The starting design was a 76-residue helical minibinder set against a thioesterase domain-containing protein from Bacteroidota. Binding was never measured; all structures and outcomes described here are computed predictions.

Target sequence: MDEKSMKPNIGDALGIEVLEVKADRVSGRMPVDSRTHQPYGLLHGGASVVLAETLGSVGSHFLVAPEGKQAVGIEVNANHVRGVRSGWVHGEAVLQHKGGKLHVWNITIVDDKERLICTSRLTVMIVSGPEKKSHA

Starting binder sequence: DEDSSEPPSPEEFRAILKEFKELLEKGGDDFDREEAWEKVVEKHGSKHATSFFLEFAGMSKKSLINLLKLFIEALQ

The predicted pose of the binder on its target:
Amino acid sequence: MDEKSMKPNIGDALGIEVLEVKADRVSGRMPVDSRTHQPYGLLHGGASVVLAETLGSVGSHFLVAPEGKQAVGIEVNANHVRGVRSGWVHGEAVLQHKGGKLHVWNITIVDDKERLICTSRLTVMIVSGPEKKSHA
Amino acid sequence: DEDSSEPPSPEEFRAILKEFKELLEKGGDDFDREEAWEKVVEKHGSKHATSFFLEFAGMSKKSLINLLKLFIEALQ
């Protein structure tokens, strides 16, 4: 597949930017505009969930990719506690539990004035890497 | 069957990511990410790294370059 054939994924479609990766935390931001609005011009709660899952998923993949493993989000929850109409929201995923089979991330999302917008938890299941190419 | 190959060290994984990032940055409209990734991984003998590519290969070029930069920095 060449570059002209590439289609945007949901993170790119929503304008999500990953800003920092560390072993125990990942931060990023997402614009609040027509890409992420609900019909009445407030940030869609589902868009916040995409940001939360993106940050935690990036963190888990950073931790396990050198081992040839995959990270699969299996549960995400979110409490949306404040509306936002414009600007950016800023997320930070903090690793709460790192096991051999599961990672748990807590994600906090704030607005440009650092007011709480959403709190979320992501559970990531760690699985073996994909089956290789065909055999003879 | 190469299921038992050793995973790359953090230093080797960092090198794989850096080499791939450089190819991606220079690639044009017909750049084939999968082909380039496979060549870098084969050069390093590190088939385990394939899980990184499968997860992130569909990102925009800008986003993928940025993610590679962040992983490289985190592995220093």

Helix 4 of the binder laid L67, L70, F71, A74 and L75 across a largely hydrophobic patch formed by the target's V18–V21 strand and its helical residues V58 and F62. Binder N66 hydrogen-bonded to the backbone of target V18, and binder S60 and S63 to target D12. Helix 3 lay along target H61 and E67–K69, while binder P7, P8 and F13 gathered around target P66 and E67. Near the target's N-terminus, E3 formed a salt bridge with binder R33 and a backbone hydrogen bond with binder D29. All swaps below are in the binder, and each variant was compared with its parent, the best design up to that point.

Introduced into the starting design, E2Q+S60H+K61H+N66M produced a loss in predicted binding. Methionine cannot donate a side-chain hydrogen bond, and binder M66 lost the link to the backbone of target V18. Binder H60 kept its backbone bond to target D12 but not the one made by the serine hydroxyl. Binder positions 2 and 61 had little or no contact in either form. Elsewhere, the bonds from binder D29 and R33 to target E3 disappeared. The loss of polar anchors probably explained the result, and the variant was dropped.

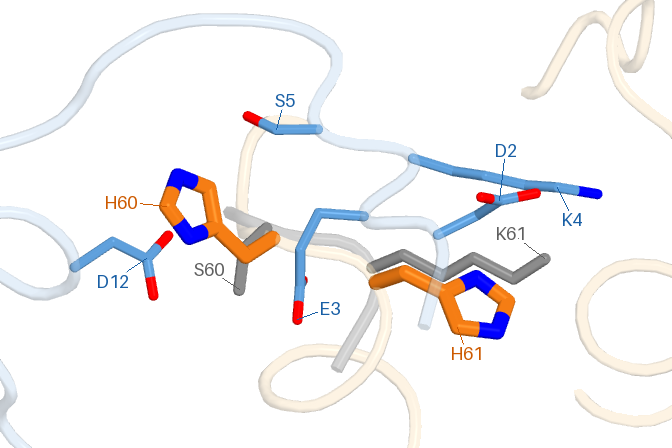
S60H and K61H near target D2, E3, K4, S5 and D12, with old side chains in gray, new ones in orange and target residues in blue. Throughout, dashed lines are the polar contacts of just the one model drawn; the text goes by what most predictions agree on, which may be fewer bonds.

With P8V+A49L, predicted binding went up. Binder V8 still rested against target P66 and added a backbone hydrogen bond to it, plausibly because valine has the amide hydrogen that proline lacks. Binder A49 had made no consistent contact, whereas the longer leucine reached target A65. Binder H48 also bonded to the backbone of target P66, and binder F13 and F52 met target F62 and H61, respectively. Either swap could have been responsible, and both were carried into the new parent.

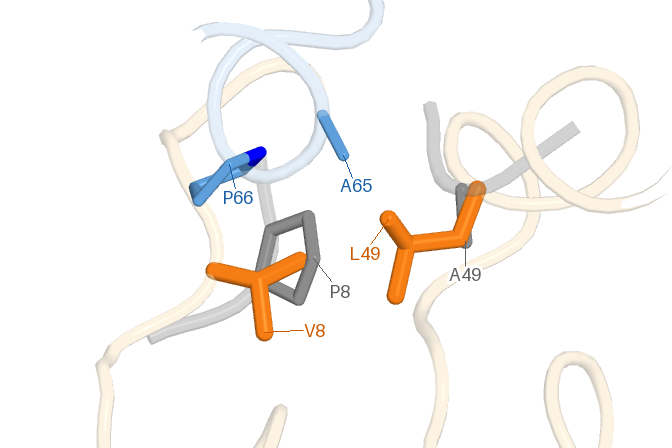
A49L and P8V beside target A65 and P66.

E6L+L67N+A74V+L75A was expected to weaken the complex greatly. The variant could not be placed reliably on the target, so its contacts were unknown. In the parent, binder L67 had touched target V18, A74 had sat against target V21 and F62, and L75 had covered target F62; binder E6 had no regular partner. A polar residue at 67, a branched one at 74 and a shorter one at 75 may together have spoiled the hydrophobic face of helix 4. The parent was kept.

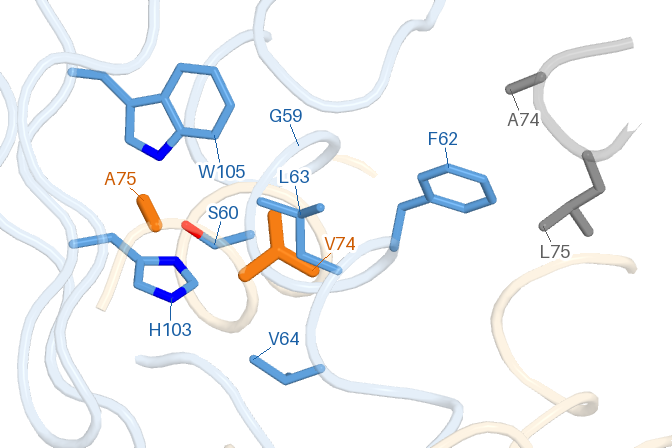
A74V and L75A, laid onto the parent's pose, with target G59, S60, F62, L63, V64, H103 and W105.

Once K47R+F52L was introduced, the modelled binder was neither appreciably tighter nor weaker. Binder position 47 stayed out of the interface. Leucine at 52 retained the contact with target A65 but gave up target H61, suggesting that an aromatic ring was dispensable there. Binder G58 gained a backbone bond to target N9, while binder F13 left target A65. Neither swap was retained.

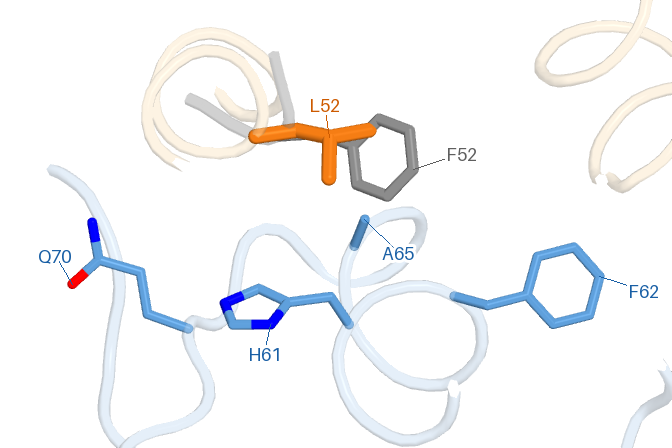
F52L with target H61, F62, A65 and Q70.

The computed verdict on E6F+P7F+L49M+E55L was essentially unchanged binding. The phenylalanines only grazed the region around target P66, where binder P7 had been seated. Methionine at 49 met target A65 as leucine had. Binder L55 lost the glutamate's hydrogen bond to target H61 but lay against both that residue and target V58, so added nonpolar contact may have offset the losses. The parent stayed.

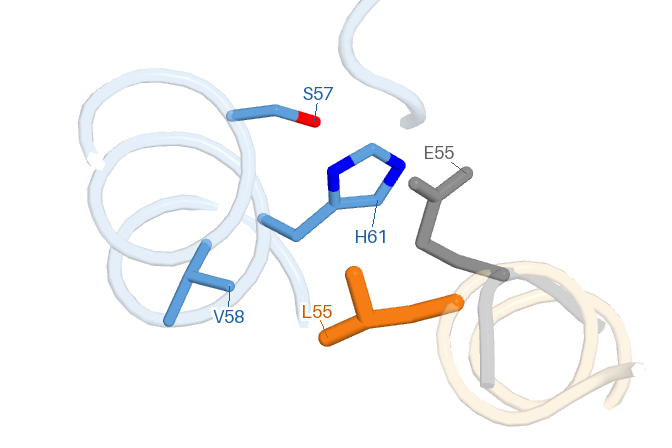
E55L next to target S57, V58 and H61.

Introduced into the parent, K21L+H48K+E55W+M59F produced a gain in predicted binding. Binder W55 kept a hydrogen bond to target H61 while extending onto target V58; an indole offers both an NH donor and a broad nonpolar face. Binder K48 gave up the histidine's bond to the backbone of target P66 and lay along target E67 and G68, where its positive charge may have suited the glutamate. Binder L21 was away from the interface and F59 only at its fringe. Binder L54 also gained contact with target P130, and binder L67 with target V58. No swap could be credited alone, and all four passed into the new parent.

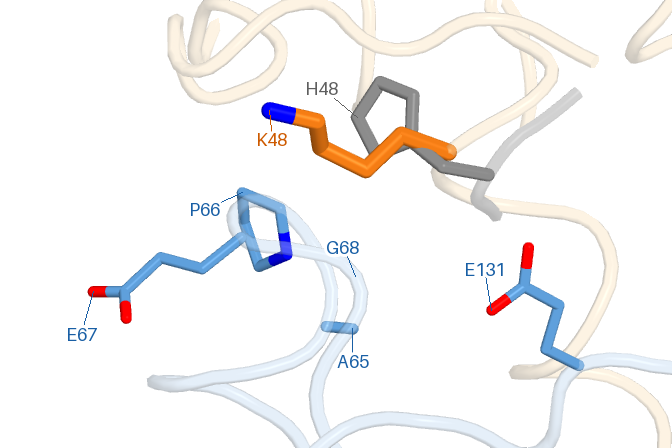
H48K alongside target A65, P66, E67, G68 and E131.

With R33H+K48L, predicted binding went down sharply. Binder R33 had paired with target E3 and leaned on target M6; the shorter, mostly neutral histidine did neither and only brushed target K7. Binder L48 kept target G68 but lost E67, and binder S51 lost its hydrogen bonds to target Q70. Each swap removed a positive charge from beside a target glutamate, a likely cause of the decline, though their shares could not be separated. The variant was discarded.

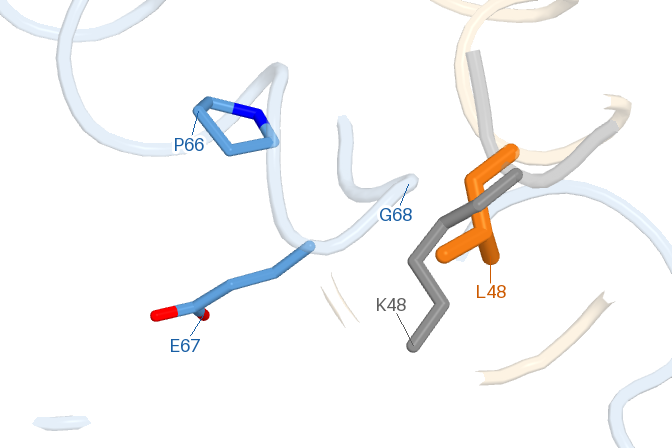
K48L with target P66, E67 and G68.

F52I+L54Q+L67H+F71Y was expected to weaken the complex. Binder I52 still reached target A65 and added G68, but Q54 lost the leucine's contact with target P130. On helix 4, H67 touched target V18 and V58, while Y71 exchanged contact with target V58 for a hydrogen bond to target H61. Making these hydrophobic positions more polar probably cost more than the new bond returned, since polar groups must shed water to enter an interface. The parent was unchanged.

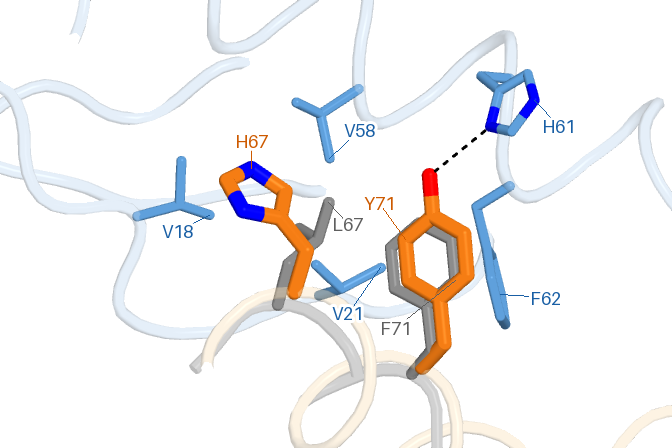
F71Y and L67H among target V18, V21, V58, H61 and F62.

Once D32Y+K48E+L70I+F71G was introduced, the design became a much weaker binder in the prediction, with no dependable placement on the target. In the parent, binder F71 had bridged target V21, V58 and F62, and glycine would leave that space empty. K48E reversed a charge that had lain beside target E67, inviting repulsion. L70I reshaped the side chain covering the target's V18–V21 strand, whereas binder D32 had been peripheral. The missing ring and reversed charge were the likeliest causes, although neither was isolated. None of the swaps was kept.

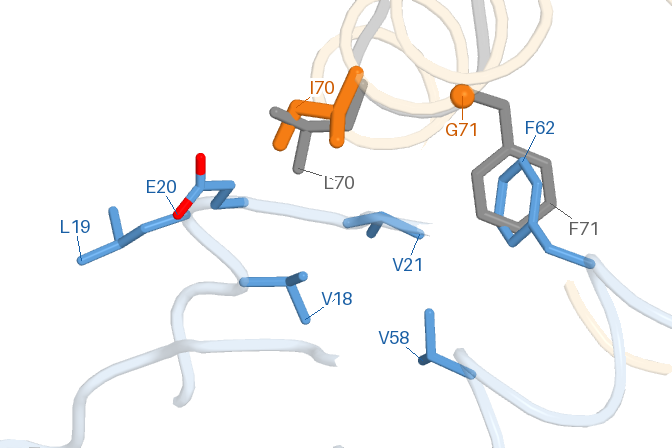
L70I and F71G with target V18–V21, V58 and F62.

The computed verdict on G28Q+F52Y was reduced binding. Binder Y52 stayed on target A65, added contact with target H61 and hydrogen-bonded to its backbone. Binder position 28 lost only a glancing approach to target E3. Farther away, binder S51 lost its side-chain bond to target Q70, and binder L70 slipped off target E20. These mixed changes did not clearly explain the decline, and the parent was retained.

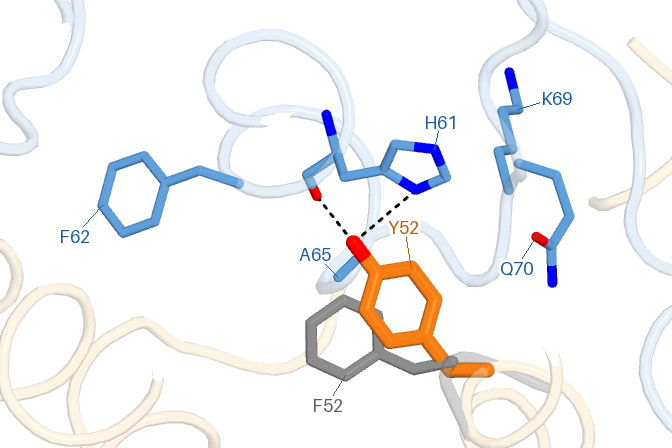
F52Y near target H61, F62, A65, K69 and Q70.

Introduced into the parent, H44Y+S51P produced no clear net change in predicted binding. Binder position 44 had no lasting contact before or after. Proline at 51 could not replace the serine's side-chain hydrogen bond to target Q70, but it kept the backbone bond and nestled against target G68, Q70, G129 and P130. The broader packing may have compensated for the missing hydroxyl. The swaps were not carried forward.

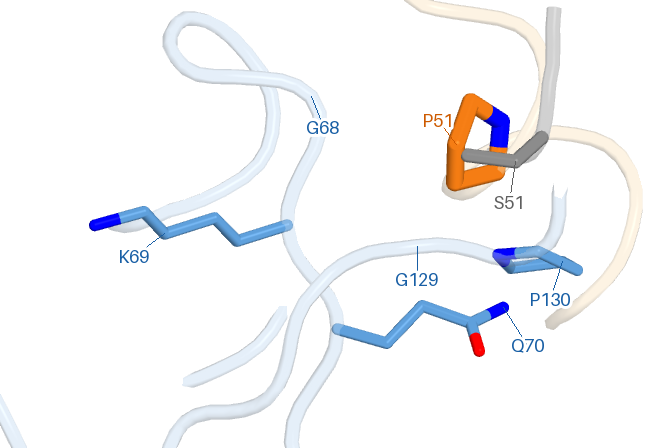
S51P among target G68, K69, Q70, G129 and P130.

With F13M+W55Y, predicted binding stayed about level. Binder M13 held on to target P66 and also reached F62. Binder Y55 lacked the tryptophan's hydrogen bond but covered target S57, V58 and H61, suggesting that another aromatic ring could serve on this surface. Binder S51 meanwhile moved its hydrogen bonding from target Q70 to the backbone of target K69. The parent remained in place.

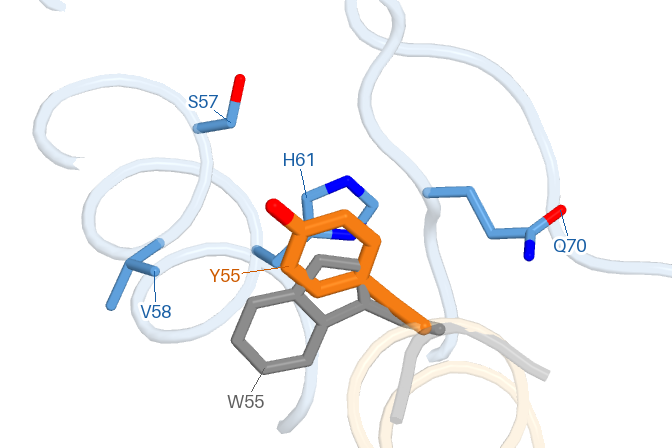
W55Y beside target S57, V58, H61 and Q70.

F31Y+L75Y was expected to weaken the complex. Binder position 31 lost its faint contact with the target's N-terminus. Binder Y75 stayed against target F62, bonded to its backbone and extended to target P66. However, binder P7 came away from target P66, binder L49 left target A65, and binder S51 lost its backbone bond to target Q70. The larger ring may have made its new contacts at the expense of existing ones. The variant was set aside.

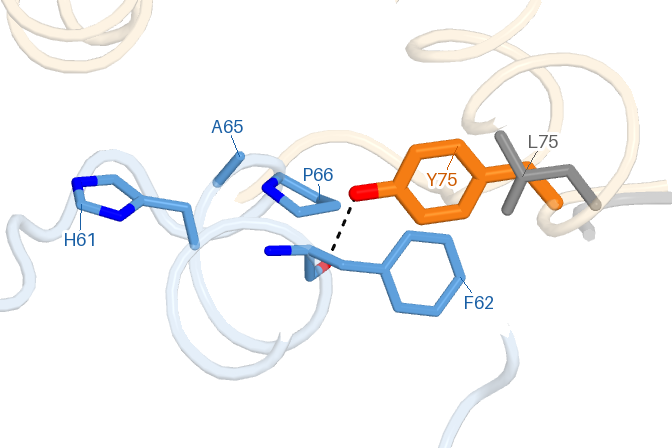
L75Y with target H61, F62, A65 and P66.

Once D29A+W55F was introduced, the modelled binder held about as tightly as the parent. Binder A29 no longer made the backbone bond to target E3 or touched target K4. Binder F55 covered target V58 and H61 without a hydrogen bond. Neither lost bond therefore seemed essential, although new packing of binder F13 on target F62 and A65, and of binder F52 on target H61, may have masked a cost. The parent was kept.

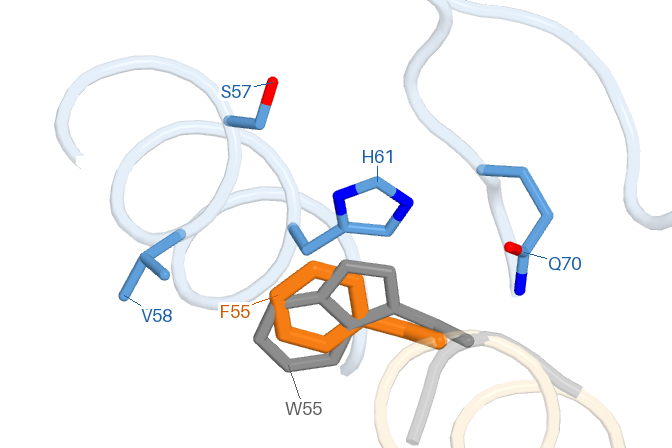
W55F next to target S57, V58, H61 and Q70.

The computed verdict on R33H+L70F was greatly reduced binding. Histidine at 33 again lost the salt bridge to target E3 and the contact with target M6. Binder F70 remained over target L19, E20 and V21 but no longer met V18. Binder L54 also left target P130, and binder W55 lost its bond to target H61. Both variants containing R33H fared very poorly, which pointed to the arginine's importance, though it was never swapped alone. This variant was also dropped.

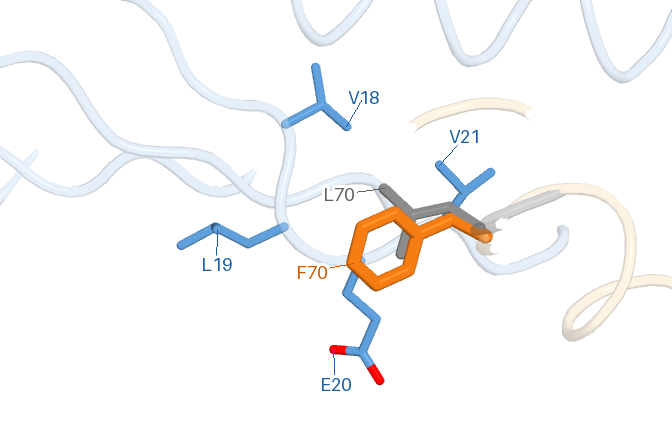
L70F along target V18, L19, E20 and V21.

Introduced into the parent, K48N+F52W+L67A+L75R produced a large loss in predicted binding. No trustworthy arrangement of the complex emerged, leaving only the parent's contacts as a guide. L67A shortened the side chain resting on target V58, and L75R put a charge where leucine had covered target F62. K48N removed the charge beside target E67, while F52W added bulk at target A65. Damage to the hydrophobic face of helix 4 was a plausible contributor, and the parent stood.

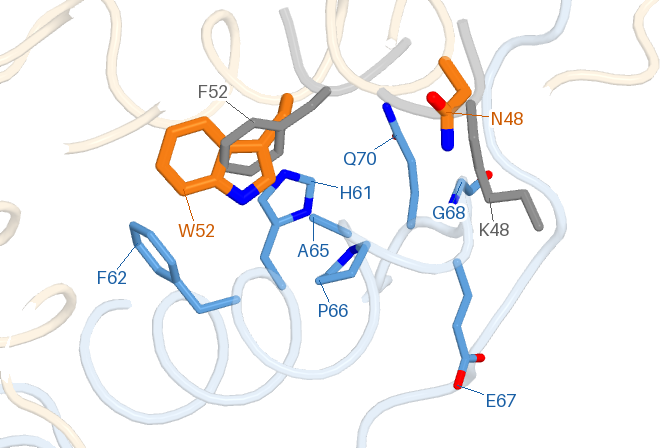
F52W and K48N with target H61, F62, A65–G68 and Q70.

The best design overall was the starting binder with P8V+K21L+H48K+A49L+E55W+M59F. It was predicted to bind better than the start, and its interface was modelled with confidence.

Final binder sequence: DEDSSEPVSPEEFRAILKEFLELLEKGGDDFDREEAWEKVVEKHGSKKLTSFFLWFAGFSKKSLINLLKLFIEALQ

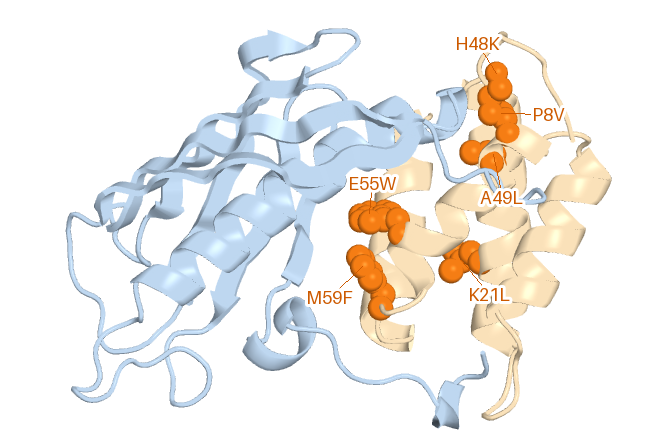
The whole final complex, with the target in pale blue, the binder in pale orange and side chains that differ from the start as orange spheres.

Against this target, the predictions favored a nonpolar helix 4 face, with binder L67, L70, F71, A74 and L75 covering target V18–V21, V58 and F62. Every variant that altered this face fared worse, whether the replacements were smaller, larger or more polar. Around it, they favored arginine at binder 33 for target E3, lysine at 48 beside target E67, serines at 60 and 63 for target D12, and asparagine at 66 for the backbone of target V18.

The predicted gains came with a free backbone NH at binder 8 for target P66, a longer nonpolar side chain at 49 for target A65, and an aromatic ring at 55 over target V58 and H61, where variants with tryptophan, tyrosine and phenylalanine performed similarly. Binder 51 tolerated proline, and 52 accepted phenylalanine or leucine. Because swaps always came in groups, these preferences remained inferences. The predictions argued against removing the positive charges at binder 33 and 48, and against judging a swap by a new hydrogen bond alone: tyrosines at binder 52, 71 and 75 each made one, and each belonged to a variant expected to bind more weakly.